# Variants of a minibinder against a Chryseobacterium DUF6759 protein

The target is a DUF6759 domain-containing protein from Chryseobacterium.

Target sequence: MRKLLTCFGIILLLGHCNTTHNNYPTASSSTSDKEYHEVMKTYKFETAEVLNYLLNDVSPENPKTAITIENTSRCNIVITVSGGNSYYKKIPIAVGKIGSVMIPKNQTYRLSGMVCKSSYQTSKYITNAYSVKLSD

Starting binder sequence: SEVMKYVARIMKPANRGDKRGFKNAFSTKKSEALERFSPDEAEELVAFIEQLTLKNVLKILENQ

A model of the two together, with the target as the first chain:
């Protein structure tokens, strides 16, 4: 029986996590979803780096920390993180997923973007790991 | 399913607050996935596992 190969990969990955368009009937955020797919073409996820940071006990000497952003809305979103020293990154975050980046510490960052139809913007001086949940 | 058993083995140390056991389990299982599947399948599985792991790590850190 080839249970491992058939059961393991294709159905769960394709049907649940990667292809959901639950916001399909309600969202008039076609520009936001278009931006999400454009950013996804070239975006390199930093999840492994953030995990290594969080798991290795943060050190005061480490010049970097992490931002994590959980998308609890019904839309795919793009969150722009910008700050001093010309830091600028657009983070594509699918419905129900967590976007994460490593950032230089001890600076103010602006987080901004559309969450479905609502404008979101906040500024935060970040000295250690910062987590936020976004909902619509 | 075998995917859920695989994820459960990685998450077991995290669910009991064992950071070192989690780091070892995660690293070992990620390497095994990259050896067993096509590049596209392995990439999607790794991304899925990384998301679940991050969610659980953040929950643990919230409880500290």
């Amino acid at each position: 029986m080839r249970k491992l190969l058939t059961c393991f990969g294709i159905i769960l990955l394709l049907g649940h996590c990667n292809t959901t368009h639950n916001n399909y009937p309600t969202a008039s955020s076609s520009t936001s979803d278009k931006e999400y797919h454009e950013v996804m073409k070239t975006y390199k996820f930093e999840t492994a780096e953030v995990l290594n940071y969080l798991l290795n006990d943060v050190s005061p000497e480490n010049p970097k920390t992490a931002i994590t952003i959980e998308n609890t809305s019904r839309c795919n979103i793009v969150i722009t993180v910008s700050g001093g020293n010309s830091y600028y990154k657009k983070i594509p975050i699918a419905v129900g997923k967590i976007g994460s980046v490593m950032i230089p510490k001890n600076q103010t960052y602006r987080l901004s973007g559309m969450v479905c139809k609502s404008s979101y913007q906040t500024s935060k001086y970040i000295t250690n790991a910062y987590s936020v949940k976004l909902s619509d | 399913s075998e995917v859920m058993k695989y994820v459960a083995r990685i998450m077991k140390p995290a669910n009991r607050g064992d950071k070192r056991g989690f780091k070892n389990a995660f690293s070992t299982k990620k390497s095994e996935a990259l050896e067993r599947f096509s590049p596209d399948e392995a990439e999607e599985l790794v991304a899925f596992i990384e998301q679940l792991t991050l969610k659980n790590v953040l929950k643990i850190l919230e409880n500290q």

Every structure and binding outcome described here is computed, not measured.

## R36S

Arg36, in the binder's second helix, has no consistent contact with the target. Changing it to serine is predicted to be harmless but brings no gain, so the starting design stays. The binder settles differently, yet Ser36 also makes no lasting contact, which probably explains the indifference.

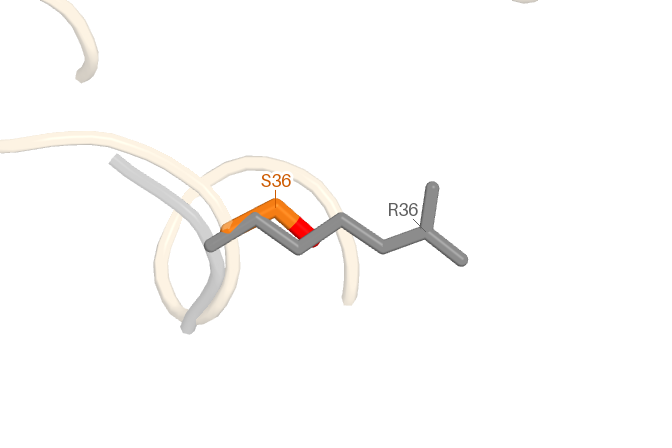
R36S, with the old binder overlaid on the new pose, shows the old side chain in gray and the new in orange, with no target residue (blue elsewhere) near enough to draw. The close-ups each come from a single predicted structure, whose polar contacts are dashed; the text counts only contacts that most of the models share.

## V3M

Val3 in the binder's first helix, also without a stable contact, becomes the longer methionine. The mutant scores about level with the starting design and is set aside. Met3 finds no partner, and the binder moves, parting its Leu61 from target Leu54.

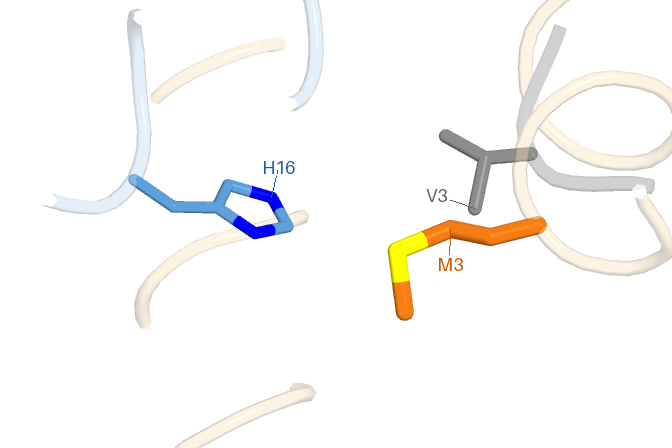
V3M is shown near target His16, with the old binder overlaid on the new pose.

## K19I

Binder Lys19, in the second helix, grazes target Leu54 and Leu55. Isoleucine here leaves predicted affinity essentially unchanged and is not kept. Ile19 only brushes target Leu55. In the adjusted pose, binder Glu50 meets target Ala48 and binder Glu62 forms a salt bridge with target Lys133, without net benefit.

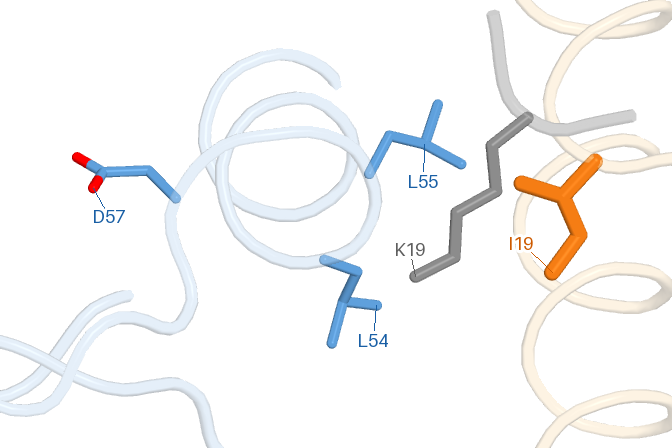
K19I is shown with target Leu54, Leu55 and Asp57.

## F26Y

Phe26 in the binder's second helix rests against target Leu51, and tyrosine adds a hydroxyl to its ring. The modelled interaction gets much stronger, making this the best design so far.

Tyr26 still lies against that leucine, with no hydrogen bond to the target evident. The binder repositions: its Glu62 pairs with target Lys133, while its Phe22 and Leu61 ease away from target Leu55 and Leu54. The hydroxyl may favor a better seating, but the contacts do not fully explain the gain, since K19I produces the same salt bridge.

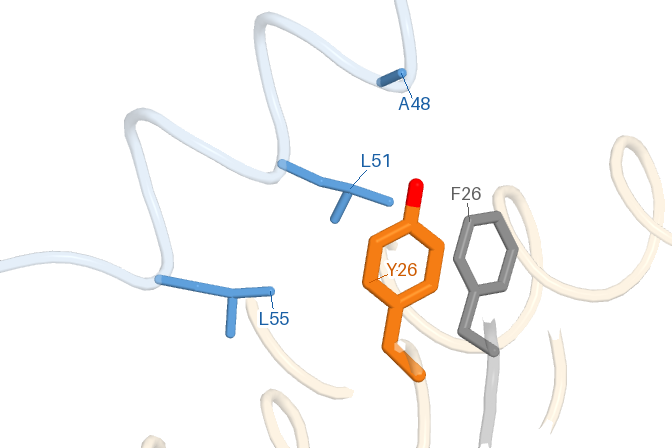
F26Y is shown with target Ala48, Leu51 and Leu55.

## L61G

With Tyr26 carried forward, Leu61 in the binder's third helix only skims target Leu54. Changing it to glycine is expected to reduce affinity sharply, so leucine stays. Gly61 holds no contact, although binder Leu54 now reaches target Thr47. Glycine removes hydrophobic surface and tends to loosen helices, and either effect could contribute.

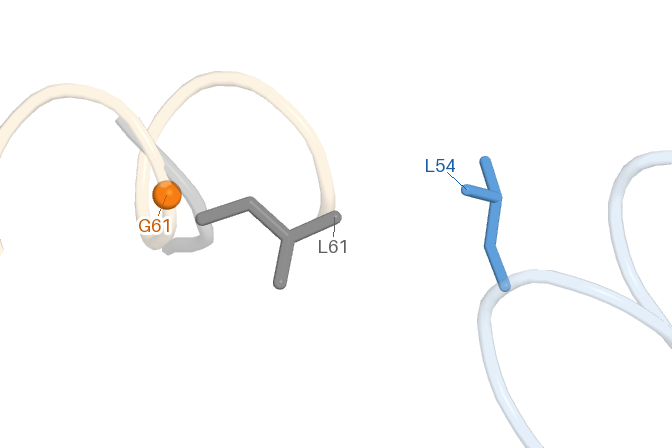
L61G is shown beside target Leu54.

## E44L and E50V

Two glutamates in the binder's third helix become hydrophobic: Glu44, which has no regular target partner, and Glu50, which lies against target Thr47 and Leu51. The mutant scores far below the best design so far and is dropped. It cannot be placed reliably on the target, and the cost cannot be divided between the changes.

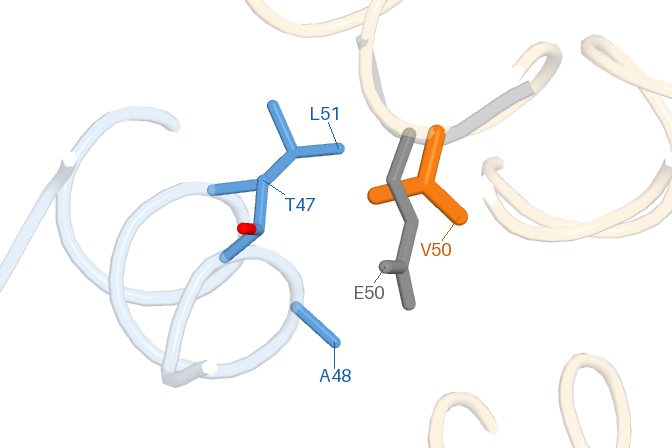
E50V is shown with target Thr47, Ala48 and Leu51.

## E44A

Binder Glu44, with no target contact to give up, now changes alone to alanine. This is predicted to be very harmful, and glutamate stays. Ala44 actually gains a contact with target Met1, so the contacts do not explain the loss. The negative charge may matter to the binder's fold or to longer-range attraction.

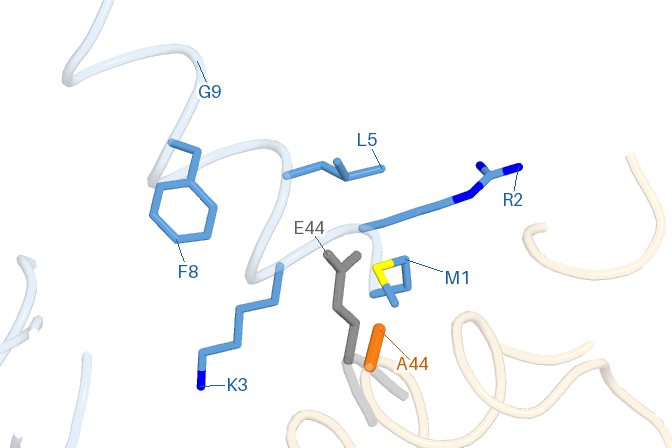
E44A is shown with target Met1, Arg2, Lys3, Leu5, Phe8 and Gly9.

## E62A

Glu62, near the end of the binder's third helix, forms a salt bridge with target Lys133. With alanine in its place, the modelled interaction gets much weaker, and the change is rejected. Ala62 is short, uncharged and out of contact, suggesting that the charge pair matters in this pose.

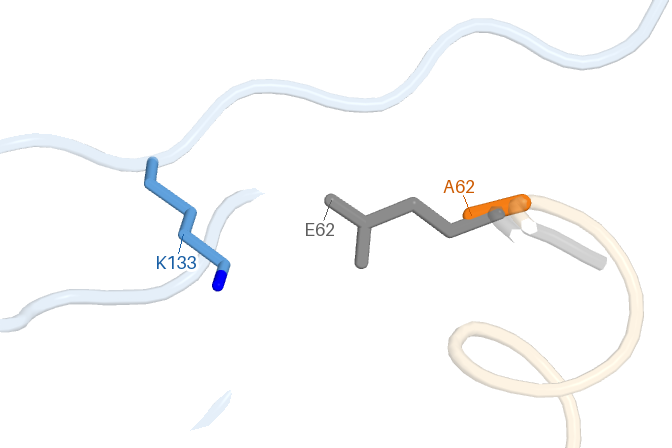
E62A is shown beside target Lys133.

## Q51V

Gln51 in the binder's third helix leans on target Lys97 and hydrogen-bonds to the backbone of target Ile98, in a strand. The valine mutant scores far below the best design so far and is discarded. No dependable binding arrangement emerges. Valine's side chain cannot form that hydrogen bond and is less suited to a helix, both plausible causes.

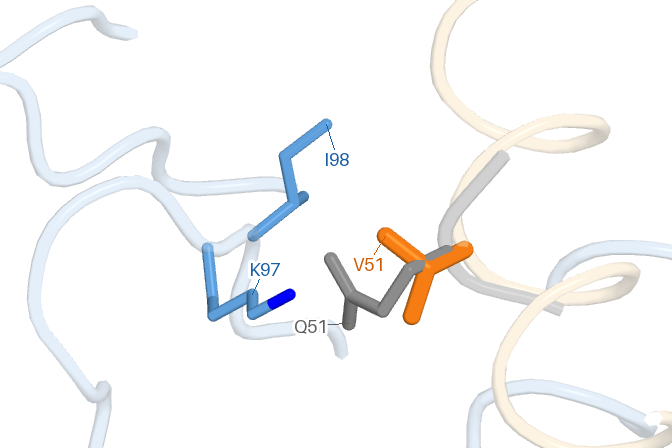
Q51V is shown with target Lys97 and Ile98.

## F48Y

Phe48, in the binder's third helix, makes glancing contact with target Leu12. Tyrosine here is expected to reduce affinity and is not adopted. The binder moves, and Tyr48 keeps no stable contact. A hydroxyl may be unwelcome beside this hydrophobic stretch of the target, where it could lose water without gaining a partner.

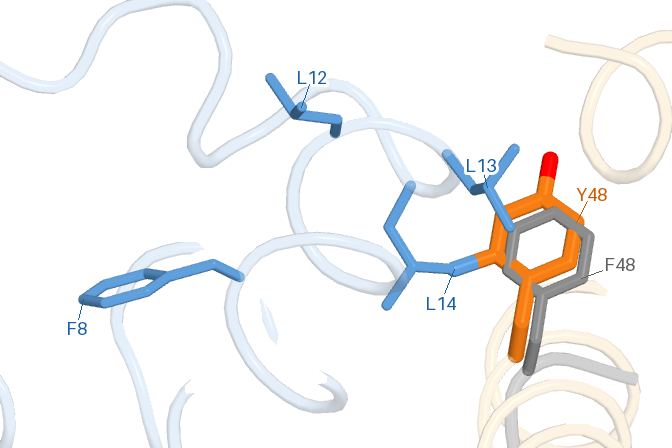
F48Y is shown with target Phe8, Leu12, Leu13 and Leu14.

## K55V

Lys55 in the binder's third helix lays its long side chain against target Ile98. Changing it to valine is predicted to be strongly harmful, so lysine remains. Val55 hardly reaches that isoleucine, and the salt bridge from binder Glu62 to target Lys133 disappears, though binder Leu61 closes on target Leu54. Lysine's reach, and perhaps its charge, seems to help seat this helix.

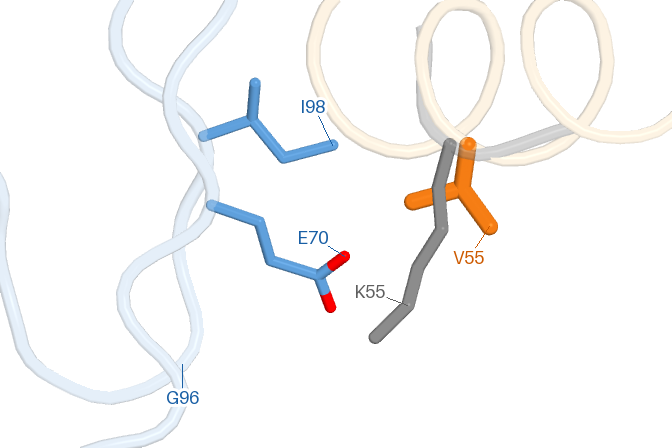
K55V is shown with target Glu70, Gly96 and Ile98.

## E44K and L54F

This mutant reverses the charge of binder Glu44, which lacks a lasting contact, and enlarges binder Leu54, which sits in the third helix against target Leu51 and Ile98. The modelled interaction becomes far weaker, and neither change is kept. The binder's placement is too uncertain to read. Phenylalanine may crowd the site, but E44A suggests that losing the glutamate could be enough.

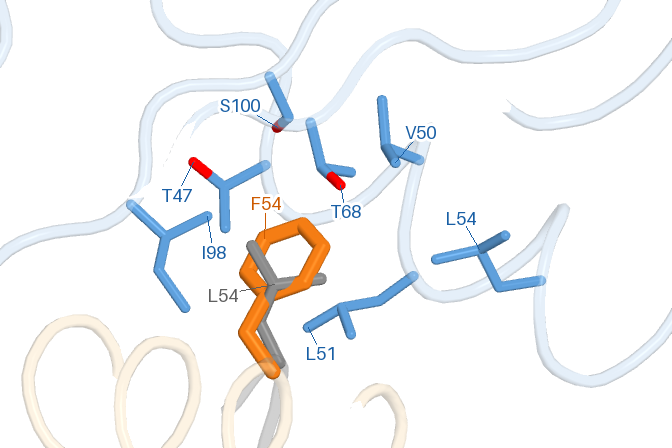
L54F is shown among target Thr47, Val50, Leu51, Leu54, Thr68, Ile98 and Ser100.

## Y26L and E50K

Binder Tyr26 and Glu50 both touch target Leu51, and Glu50 also meets target Thr47. Changing them to leucine and lysine is expected to reduce affinity greatly, so the pair is dropped. Leu26 loses hold of the target and Lys50 retains only Thr47. As the binder shifts, its Lys23 gives up target Leu55 and a hydrogen bond to target Asn56. Poorer coverage of target Leu51 is a likely cause, though neither change is isolated.

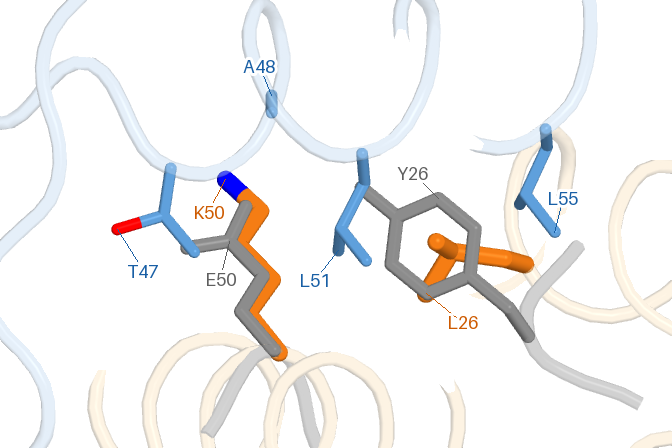
Y26L and E50K are shown with target Thr47, Ala48, Leu51 and Leu55.

## S27L and K29S

Ser27 and Lys29 in the binder's second helix, neither in regular contact with the target, become leucine and serine. Together they are predicted to be helpful, and the mutant becomes the best design so far. Neither new residue engages the target, but binder Phe22 regains target Leu55. The effect may be indirect, through helix stability or position, and neither change can be credited alone.

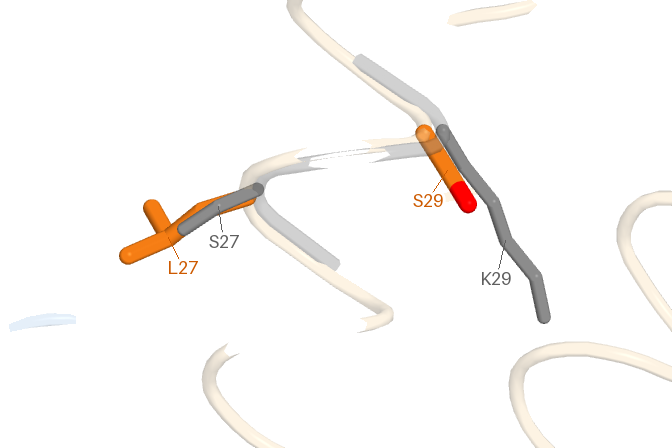
S27L and K29S are shown with no target residue near enough to draw.

## E50L

In the design carrying Tyr26, Leu27 and Ser29, binder Glu50 still rests on target Thr47 and Leu51. Its change to leucine scores far below that design and is rejected.

Leu50 keeps both partners and adds target Ala48, and binder Phe22, Gln51 and Leu54 also gain contacts. However, the binder moves, separating its Tyr26 from target Leu51 and its Lys23 from target Leu55 and Asn56. The added hydrophobic contact apparently cannot replace these interactions or the glutamate's charge.

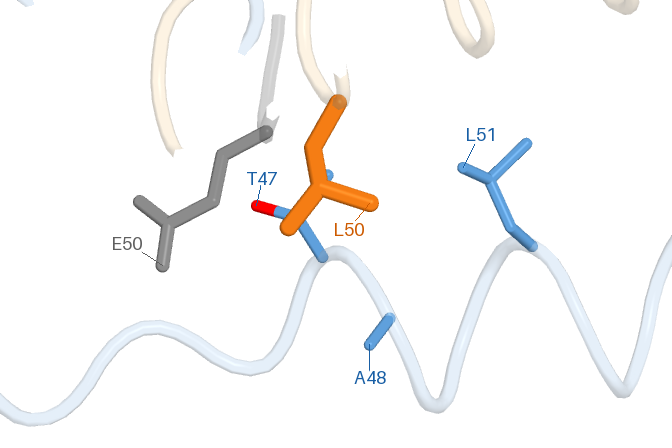
E50L is shown with target Thr47, Ala48 and Leu51, with the old binder overlaid on the new pose.

## E50V and L58Q

Binder Glu50, against target Thr47 and Leu51, becomes valine, while Leu58, further along the same helix and against target Thr68 and Ile98, becomes glutamine. The combination is predicted to be very harmful and is not carried forward. No trustworthy pose results. Polar glutamine may suit that strand surface poorly, but every mutant lacking Glu50 fares badly, so the share due to L58Q is unknown.

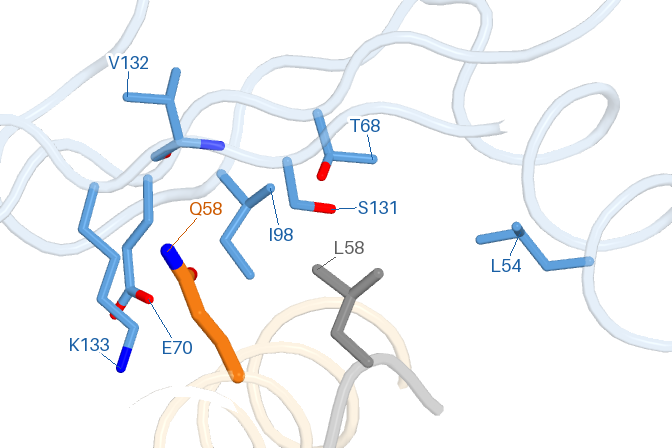
L58Q is shown with nearby target residues including Thr68, Glu70, Ile98 and Lys133, with the mutant overlaid on the earlier design's pose.

## F22L

Phe22 in the binder's second helix sits against target Leu55. Changing it to the smaller leucine is expected to enhance affinity over the best design so far, and the change is kept. Leu22 has the same partner. It may fit more comfortably than the rigid ring, though the contacts alone do not show why.

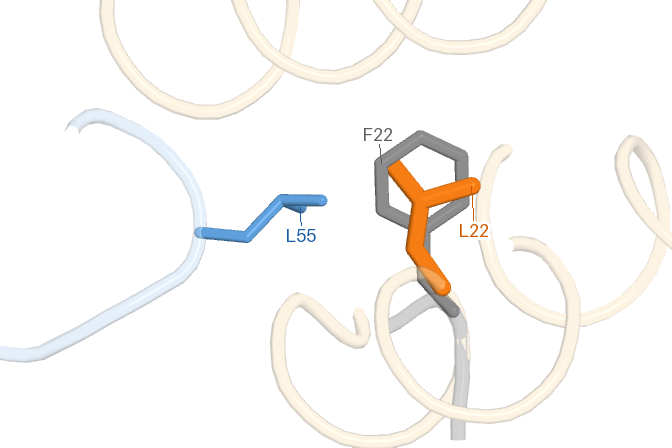
F22L is shown beside target Leu55, with the old binder overlaid on the new pose.

## The design with F22L, F26Y, S27L and K29S

The best design overall carries these four changes. It scores far above the starting design, and its interface is modelled with confidence.

Final binder sequence: SEVMKYVARIMKPANRGDKRGLKNAYLTSKSEALERFSPDEAEELVAFIEQLTLKNVLKILENQ

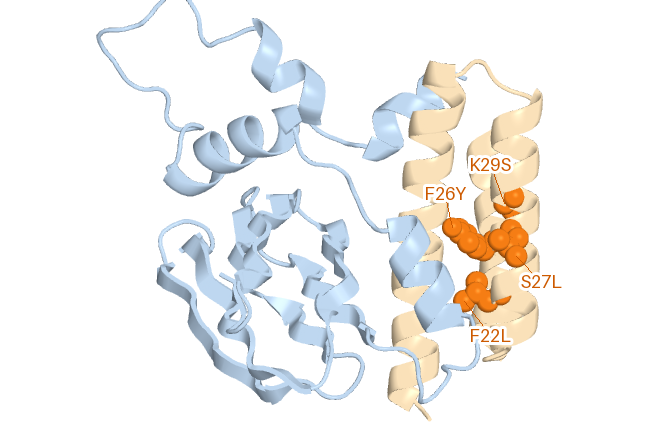
The whole complex shows the target in pale blue and the binder in pale orange, with side chains that differ from the start as orange spheres.

## What the predictions favor against this target

The predictions favor hydrophobic cover for the target's helical Leu51, Leu54 and Leu55, supplied by binder Leu22, Tyr26, Leu54, Val57 and Leu61, with help from Lys19 and Thr53. Leucine is preferred to phenylalanine at binder position 22, and tyrosine to phenylalanine at 26. Binder Lys23 borders this patch and hydrogen-bonds to target Asn56, while binder Val3 and Leu45 cover target Leu4.

Against the target's strands, the models favor a glutamine at binder position 51 to bond with the backbone of target Ile98, and a lysine at 55 to lie across that isoleucine, pairing with target Glu70 in the final model. Binder Leu58 adds hydrophobic contact there, though it is never changed alone. Glutamate is favored at binder positions 44, 50 and 62, even though Glu44 has no stable partner and the Glu62 salt bridge is absent from the final model.

The predictions argue against removing those charges, shortening binder position 51 or 55 to valine, or placing glycine at 61 or tyrosine at 48. They support keeping Leu27 and Ser29 together, and avoiding extra hydrophobic contact that comes at the cost of pulling Lys23 and Tyr26 off the target.